# A two-helix minibinder on a MarR-type protein

The surface covered by this binder is largely helical and rich in methionine, phenylalanine and leucine, with charged side chains among them. It is assembled from the first helix, the middle of the chain and the C-terminal end of the target, an HTH MarR-type domain-containing protein from Bacteroidales.

Target sequence: MKTICAMRDVFKAMGNFETAFEKMYQITLNEAMILCALKEASEKVTATNLSKQTELSPSHTSKMLRILEEKGLIVRSLGSEDRRQMYFHLTHTGKQRVNELELDKVEIPDLLKPLFK

Starting binder, 69 residues: SPSSSERAALRAELEDLKGDIEYFIEVLEEELREGRGSLSEEEVREIERILERFRLFRKMARARLRALQ

Here is the predicted structure of the unmutated complex.
């Protein structure tokens, strides 16, 4: 088996896609994962929910949320409950950005295509 | 909407891709453990950079598989 050659090909394909994605949409793939999670949520979403769903650490999740907020793509709000939980929501611009993630504008390497079917 | 056989085929492709990524991660993590005293700082940073990318795509594959359930 040519596992080492396959590993190099996969890494290069991932890097090329990641670079093209970030150039086209001006957000990282991790940031996009958070936005997609917010779009798909049926209930109010906390940072803990997002950390678990995206498999990012709490600190990394908090960093991504600050970046997305600075970009105007999400907003936070306090819950009305005694615990004062912080919830996150897409802004109008954030909803548009998620809907504009049309992968036909970014070349998807063949080996990565199952991620986007 | 996809048929149950189309969904099964896509799930199989995703499991194969995820499996390859997980194997690559394991190989690189072992190299960091075994090469700790012999790898230069530059080599360690390179391997860590590669791992970060593979872990990102592993997360994407896991998320996509959850969505197919």
């Amino acid at each position: 088996m040519k596992t080492i050659c396959a590993m190099r090909d996969v890494f290069k394909a991932m890097g090329n896609f990641e670079t093209a994605f970030e150039k086209m949409y001006q957000i990282t793939l991790n940031e996009a994962m958070i936005l997609c999670a917010l779009k798909e949520a049926s209930e109010k979403v906390t940072a803990t929910n997002l950390s678990k769903q995206t498999e990012l650490s709490p600190s990394h999740t908090s960093k991504m949320l600050r970046i997305l907020e600075e970009k105007g793509l999400i907003v936070r709000s306090l819950g009305s409950e005694d615990r004062r939980q912080m919830y996150f929501h897409l802004t109008h611009t954030g909803k548009q950005r998620v809907n504009e993630l049309e992968l036909d504008k970014v070349e998807i390497p063949d080996l990565l295509k199952p991620l986007f079917k | 909407s996809p048929s149950s056989s189309e969904r099964a085929a896509l799930r199989a492709e995703l499991e194969d891709l995820k499996g390859d990524i997980e194997y690559f991660i394991e190989v690189l993590e072992e190299e960091l453990r075994e090469g700790r005293g012999s790898l230069s700082e530059e080599e360690v940073r390179e391997i860590e950079r590669i791992l970060e990318r593979f872990r990102l795509f592993r997360k994407m594959a896991r998320a996509r598989l959850r969505a197919l359930q």

Nothing here is measured: the structures and the effects of the swaps are all computed predictions. Each step modifies the running best and is compared with it.

## 1. L14K and R53W

Binder Leu14 rests on the target's Pro114 and Leu115. Binder Arg53 lies along target Phe11, Met14 and Gly15 and forms a salt bridge with Glu18. The pair is expected to hurt badly and is dropped. No reliable bound arrangement emerges, perhaps because one swap puts charge on a nonpolar patch while the other removes an ion pair.

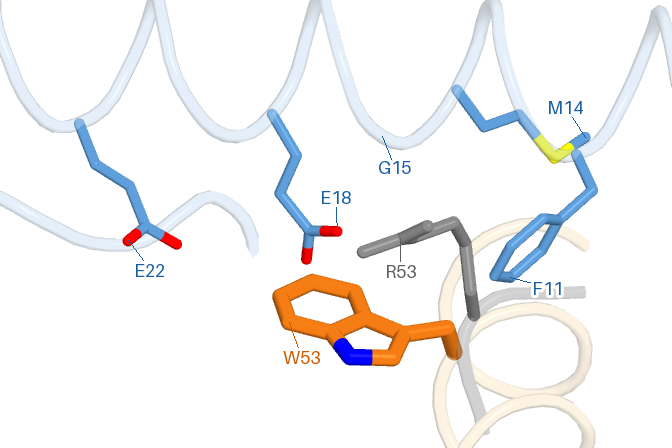
R53W laid onto the earlier pose, with the old side chain gray, the new one orange, and target Phe11, Met14, Gly15 and Glu18 blue. In every panel, a dashed line is a polar contact in that particular model; the text follows the consensus of the predictions, so the two can differ.

## 2. S5A, E13A and I50K

Binder Ser5 makes no lasting contact, Glu13 touches target Pro114 and pairs with Lys117, and binder Ile50 meets target Phe11. The variant comes out ahead in the prediction and becomes the running best. Ala5 stays free, while Ala13 and Lys50 retain the nonpolar contacts. Elsewhere, binder Val27 reaches target Ile4 and binder Lys59 reaches target Met33 and Thr54, which may outweigh the salt bridges lost at binder positions 13 and 66.

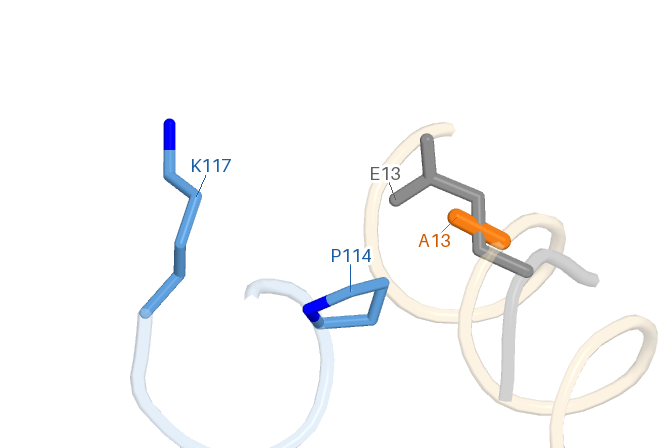
E13A beside target Pro114 and Lys117.

## 3. L17Y and L56M

The binder's Leu17 and Leu56 lean on target Leu115 and Leu29, respectively. Replacing both leaves the design far behind in the prediction, so the leucines stay. The variant cannot be placed with confidence. Tyrosine's rigid ring may fit poorly where leucine sat, though the methionine could also contribute.

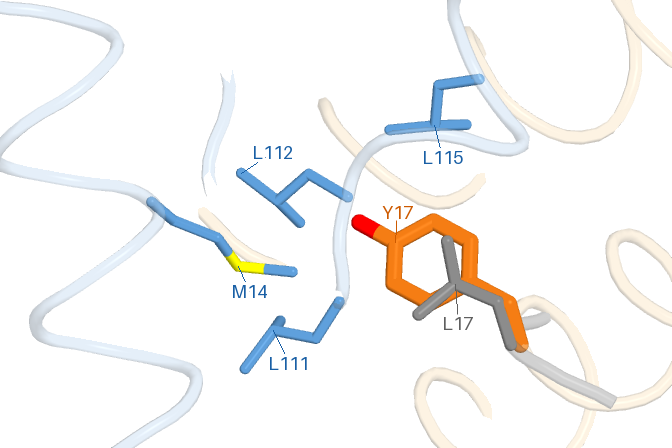
L17Y laid onto the earlier pose, near target Met14, Leu111, Leu112 and Leu115.

## 4. L10I, A13L and F57K

Binder Leu10 and Ala13 touch target Pro114, the former also Lys117. Binder Phe57 nestles among target Met14, Phe17, Glu18, Leu29, Leu112 and Leu115. These swaps are expected to hurt severely and are discarded. The complex becomes uncertain, plausibly because burying lysine's charge in a mostly oily pocket is costly.

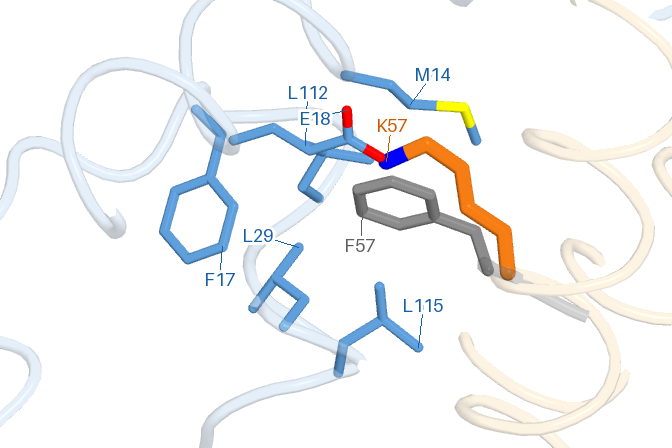
F57K laid onto the earlier pose, among target Met14, Phe17, Leu29 and Leu115.

## 5. L17F and F24Q

Binder Leu17 contacts target Leu115, and binder Phe24 covers target Met7 and Val10. The prediction puts this variant far behind, and the running best stands. The new phenylalanine adds target Leu112, but Gln24 keeps only Met7, and binder Tyr23, Val27 and Leu28 let go of the target's N-terminal end. That loosening probably outweighs the added contact.

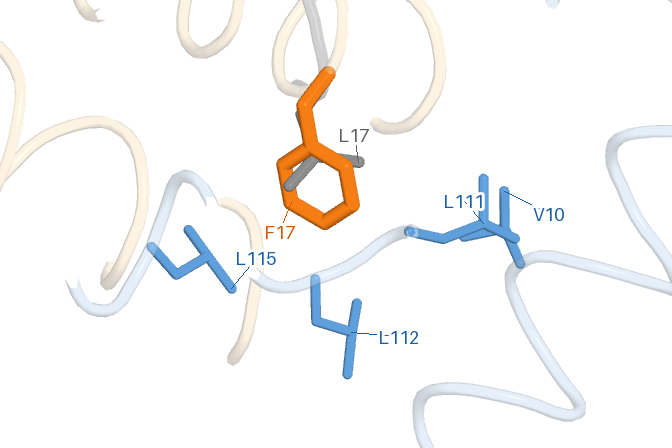
L17F with target Val10, Leu111, Leu112 and Leu115.

## 6. L10V and L28I

Binder Leu10 lies against target Pro114 and Lys117, and binder Leu28 against target Met7. The result is about level in the prediction, and neither swap is kept. The valine retains Lys117 and the isoleucine retains Met7, suggesting that both positions tolerate a modest change in aliphatic shape.

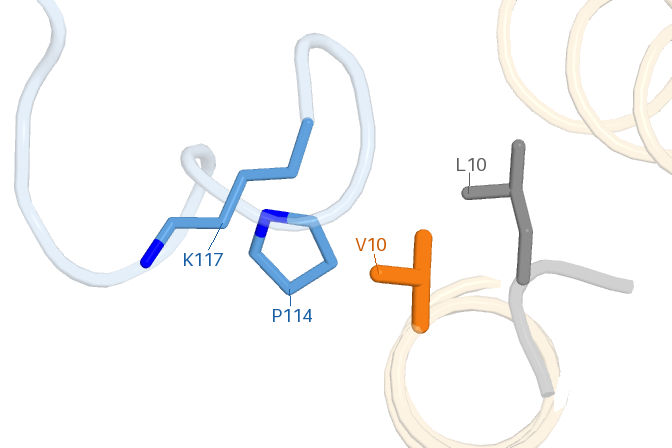
L10V next to target Pro114 and Lys117.

## 7. K50I, F54I and K59R

Binder Lys50 touches target Phe11, and binder Phe54 spans target Met7, Val10, Phe11 and Met14. Binder Lys59 hydrogen-bonds to target Asn30 and the Thr54 backbone, beside Met33 and Glu55. The combination is expected to hurt greatly and is set aside. Ile50 keeps Phe11 and Arg59 keeps Thr54, but Ile54 reaches only Phe11 and Met14. Losing the broad ring is a likely cause, although not an isolated one.

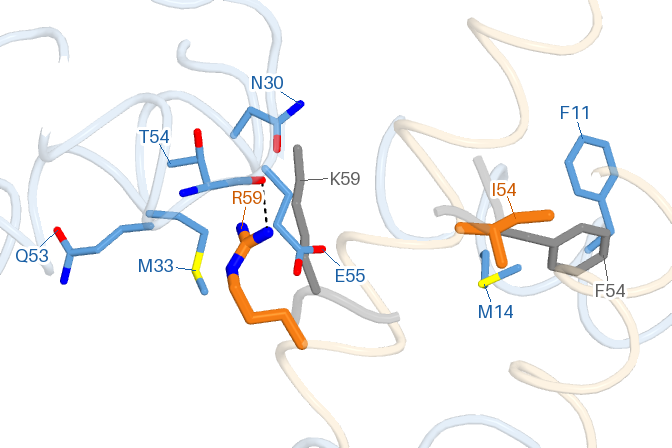
K59R and F54I with target Phe11, Met14, Asn30, Met33 and Thr54.

## 8. E52R and K59W

Binder Glu52 has no steady partner, while Lys59 engages target Asn30, Met33, Thr54 and Glu55. Together the swaps are expected to help, and both enter the running best. Arg52 reaches target Leu56, and Trp59 spreads over target Met33, Ile34, Gln53 and Thr54. Binder Arg55 gains a salt bridge to target Glu55 as binder Arg62 loses its own. Broader packing may more than repay the lysine's hydrogen bonds.

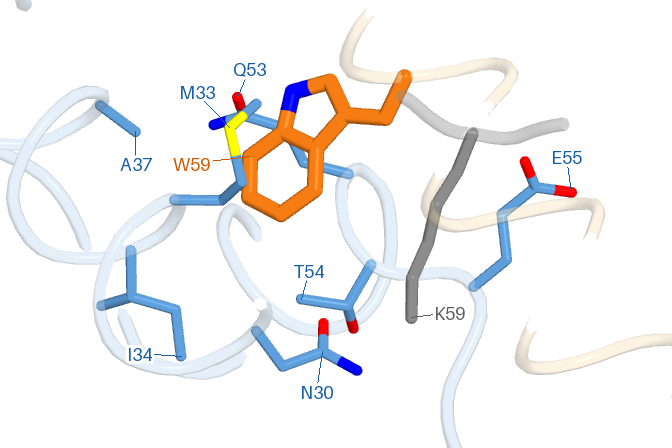
K59W against target Met33, Ile34, Gln53 and Thr54.

## 9. R53K, F57Y and A61P

Binder Arg53 bonds to target Glu18 and the Phe11 backbone. Binder Phe57 fills the pocket around target Met14, Phe17 and Leu29, and binder Ala61 grazes target Leu115. The variant comes out far behind in the prediction and is dropped. It has no dependable placement. Proline could disrupt the second helix, obscuring the effects of the subtler swaps.

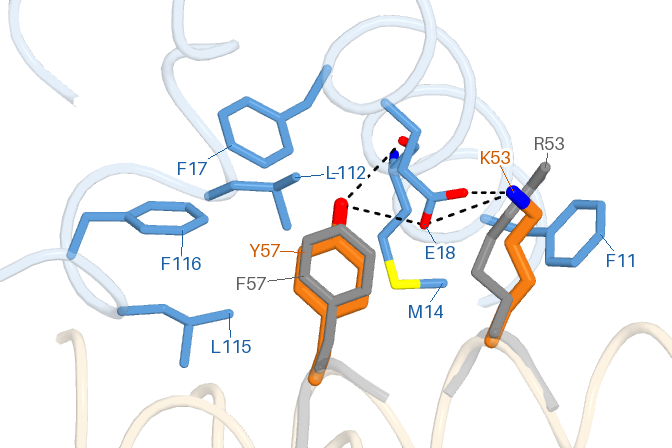
F57Y and R53K near target Phe11, Met14, Phe17 and Glu18.

## 10. L56A and F57P

Binder Leu56 contacts target Leu29, Asn30 and Met33, next to the pocket holding binder Phe57. This change is expected to hurt heavily, and the running best is retained. No convincing complex forms. Both swaps remove nonpolar bulk, and proline also lacks the backbone hydrogen that a helix uses, so packing and fold may suffer together.

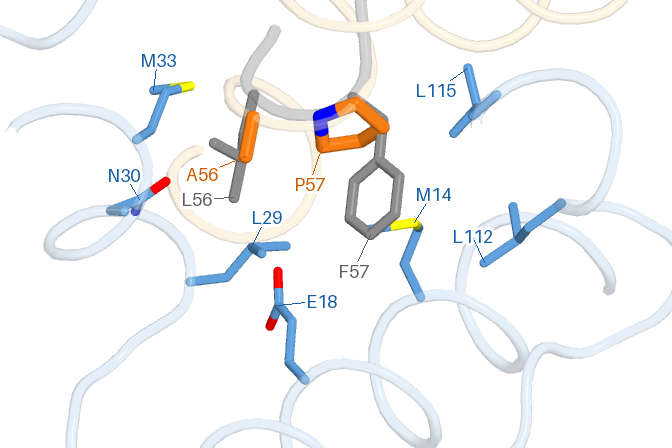
F57P and L56A facing target Met14, Leu29, Asn30 and Met33.

## 11. Y23M, R53W and A61F

Binder Tyr23 has no persistent contact, Arg53 bridges target Phe11 and Glu18, and binder Ala61 skims target Leu115. In the prediction the trio falls far behind, and none is kept. The binding geometry is unresolved. R53W is shared with step 1, which casts suspicion on the loss of arginine's polar bonds.

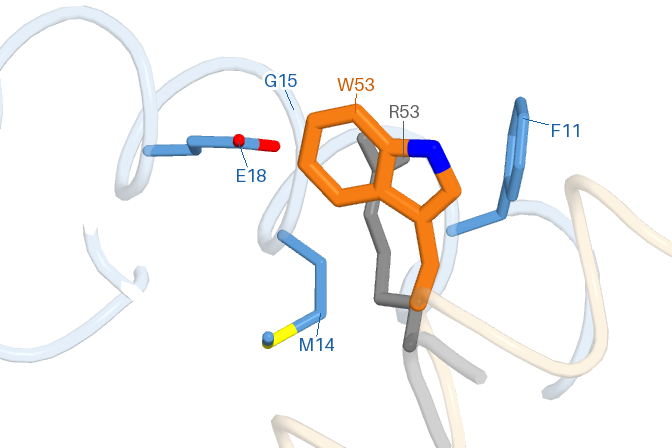
R53W alongside target Phe11, Met14, Gly15 and Glu18.

## 12. A13E and L14A

Binder Ala13 touches target Pro114, and binder Leu14 touches both Pro114 and Leu115. The pair comes out ahead in the prediction and is carried forward. Glu13 restores the salt bridge to target Lys117, while Ala14 only brushes Pro114. Binder Leu17 gains target Leu112, and binder Phe57 loses target Leu115. The ion pair or a small resettling may be responsible. Position 14 apparently needs little bulk.

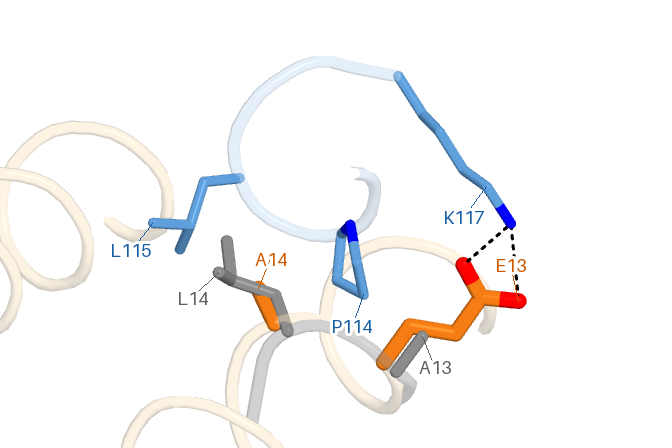
A13E and L14A by target Pro114, Leu115 and Lys117.

## 13. F24V and R53M

Binder Phe24 covers target Thr3, Ala6, Met7 and Val10, while binder Arg53 continues along that helix to Phe11, Met14, Gly15 and Glu18. The swaps are expected to hurt sharply and are rejected. The binder finds no trustworthy position. Valine probably covers too little surface, and methionine mimics arginine's stalk without its charged tip.

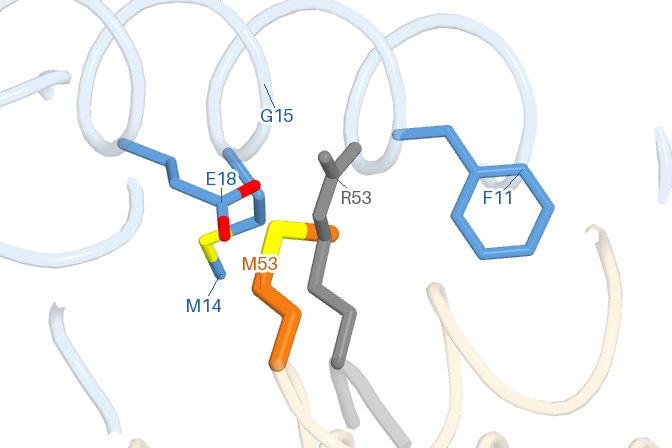
R53M with target Phe11, Met14, Gly15 and Glu18.

## 14. R53K, F54W and L56H

Binder Arg53 bonds to target Glu18 and the Phe11 backbone. Binder Phe54 meets target Met7, Phe11 and Met14, and binder Leu56 meets target Leu29 and Asn30. This variant lands far behind in the prediction and is not adopted. Lys53 keeps the salt bridge but loses the backbone bond, and Trp54 adds target Val10. His56 hydrogen-bonds to Asn30 and touches target Met33, but leaves Leu29, as does binder Met60. The lost interactions seem to matter more than the new ones.

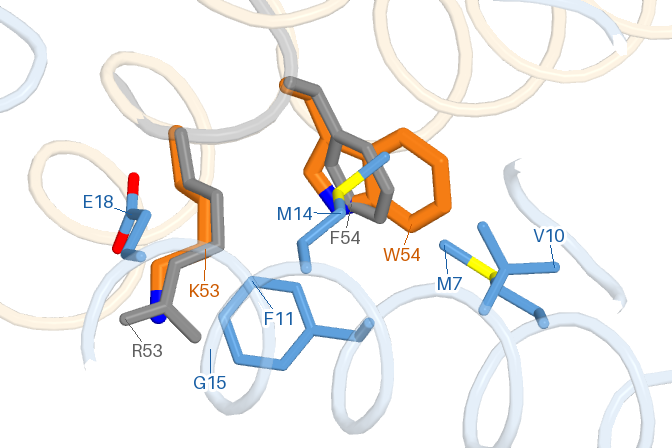
R53K and F54W along target Met7, Val10, Phe11, Met14 and Glu18.

## 15. L28R, L56F and F57T

Binder Leu28 touches target Met7, and binder Leu56 and Phe57 share target Leu29, the ring also reaching Met14, Phe17 and Glu18. The set is expected to hurt considerably, leaving the running best unchanged. No clear docking remains. Threonine probably underfills the pocket, and arginine brings charge to a nonpolar contact.

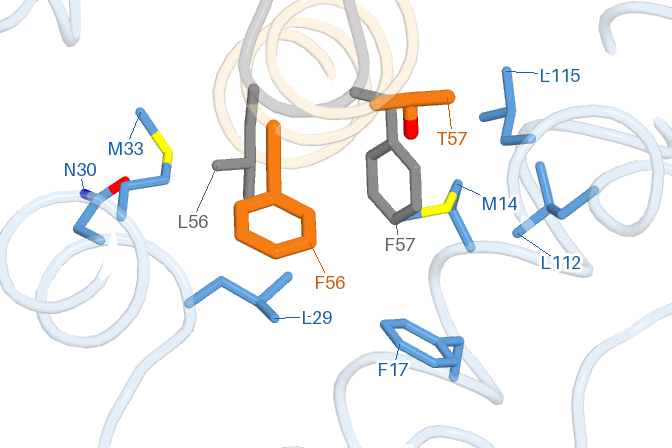
F57T and L56F among target Met14, Phe17, Leu29 and Asn30.

## 16. L56Y and R58H

Binder Leu56 sits on target Leu29 and Asn30, and binder Arg58 forms a salt bridge with target Glu55. The pair comes out far behind in the prediction and is discarded. Tyr56 touches target Glu18, Asn30 and Met33, while His58 scarcely reaches Glu55. As in step 14, binder positions 56 and 60 both lose Leu29, which may compound the missing ion pair.

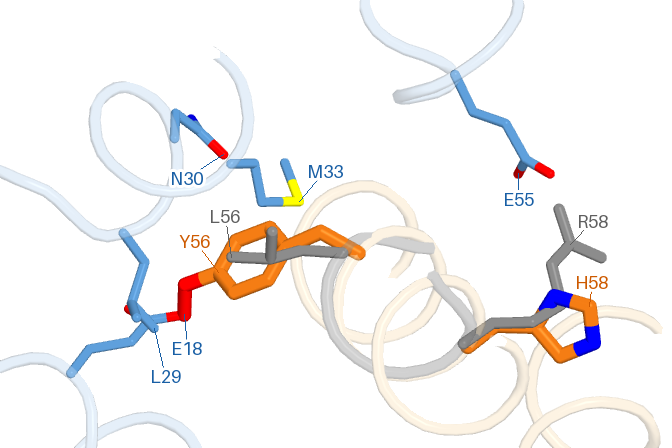
L56Y and R58H with target Glu18, Leu29, Asn30, Met33 and Glu55.

## 17. L17H, W59I and M60N

Binder Leu17 contacts target Leu112, Pro114 and Leu115. Binder Trp59 covers target Met33, Ile34, Gln53 and Thr54, and binder Met60 lies among target Leu29, Met33 and Phe116. These swaps are expected to hurt badly and are dropped. The model cannot settle on a complex, plausibly because histidine and asparagine bring polar groups to greasy surfaces.

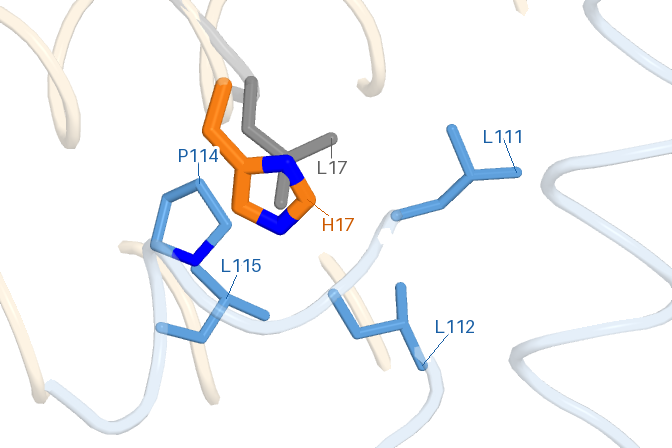
L17H laid onto the earlier pose, beside target Leu111, Leu112, Pro114 and Leu115.

## 18. L10M, W59I and M60I

Binder Leu10 touches target Lys117, while binder Trp59 and Met60 hold their adjoining patches around target Met33. The prediction places this variant ahead, making it the running best. Met10 hardly meets Lys117, and Ile59 contacts target Met33, Thr54 and Glu55. Ile60 keeps target Leu29, Met33 and Phe116 and adds Leu115, and binder Arg64 gains a hydrogen bond to the target's Pro114 backbone. A closer fit here may offset the salt bridges lost by binder Glu13 and Arg55. W59I alone is thus unlikely to explain step 17.

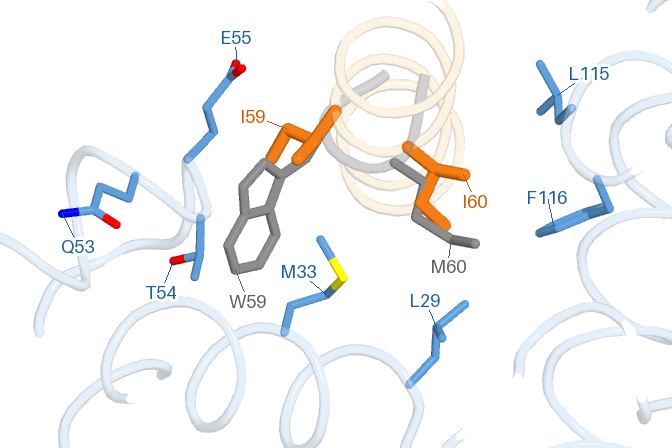
M60I and W59I against target Leu29, Met33, Thr54, Leu115 and Phe116.

## 19. L28Q and R53Y

Binder Leu28 rests on target Met7, and binder Arg53 stretches from target Phe11 to Glu18. The pair is expected to hurt greatly and is not kept. No credible bound structure results. Tyrosine cannot replace the salt bridge, and glutamine probably suits the methionine less well than leucine does.

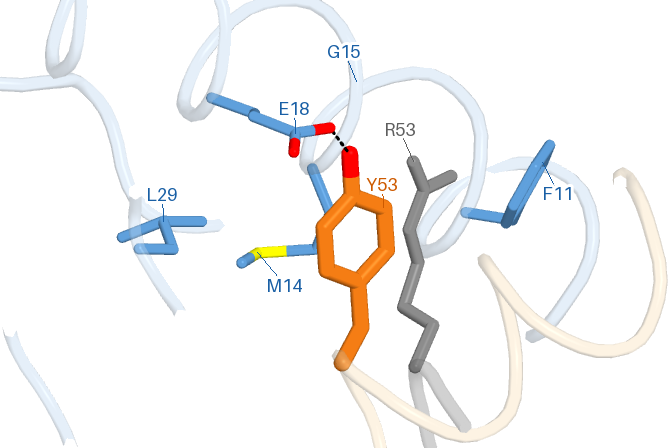
R53Y near target Phe11, Met14, Gly15, Glu18 and Leu29.

## The resulting design

The best design overall comes from step 18. It carries S5A, L10M, L14A, I50K, E52R, K59I and M60I, and comes out far ahead of the start in the prediction, with a confidently modelled interface.

Final sequence: SPSSAERAAMRAEAEDLKGDIEYFIEVLEEELREGRGSLSEEEVREIERKLRRFRLFRIIARARLRALQ

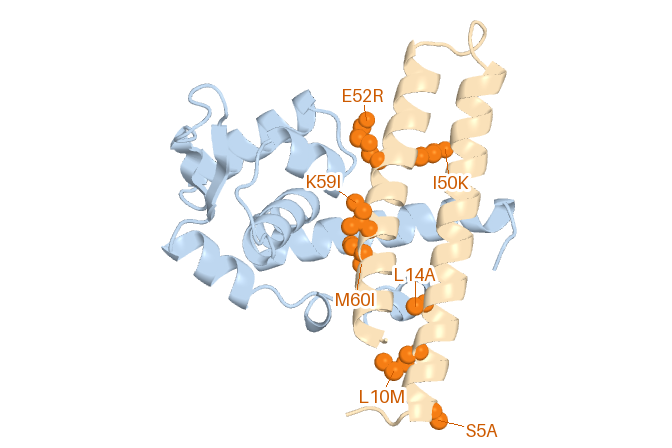
The whole final complex, with the target pale blue, the binder pale orange, and side chains that differ from the start as orange spheres.

## What this target wants from a binder

Because every step combines swaps, preferences at single positions are inferences. The predictions favor a nonpolar core, with binder Phe24 and Phe54 on the target's first helix and binder Phe57 among target Met14, Phe17 and Leu29. Around it they favor aliphatic binder residues: leucine at 17 against target Leu115, leucine or isoleucine at 28 against target Met7, leucine at 56 against target Leu29, and isoleucine or methionine at 60.

Among polar contacts, they favor binder Arg53, which joins target Glu18 to the Phe11 backbone. Every variant replacing it falls far behind, even with lysine. In the final model, binder Arg58 and Arg62 also pair with target Glu55, and binder Arg64 holds the target's C-terminal backbone. Binder positions 10, 13 and 59 accept more variety, and alanine suffices at 14.

The predictions disfavor polar or charged residues in the nonpolar core, smaller replacements for its phenylalanines, rings at binder positions 17 and 56, and proline within the second helix.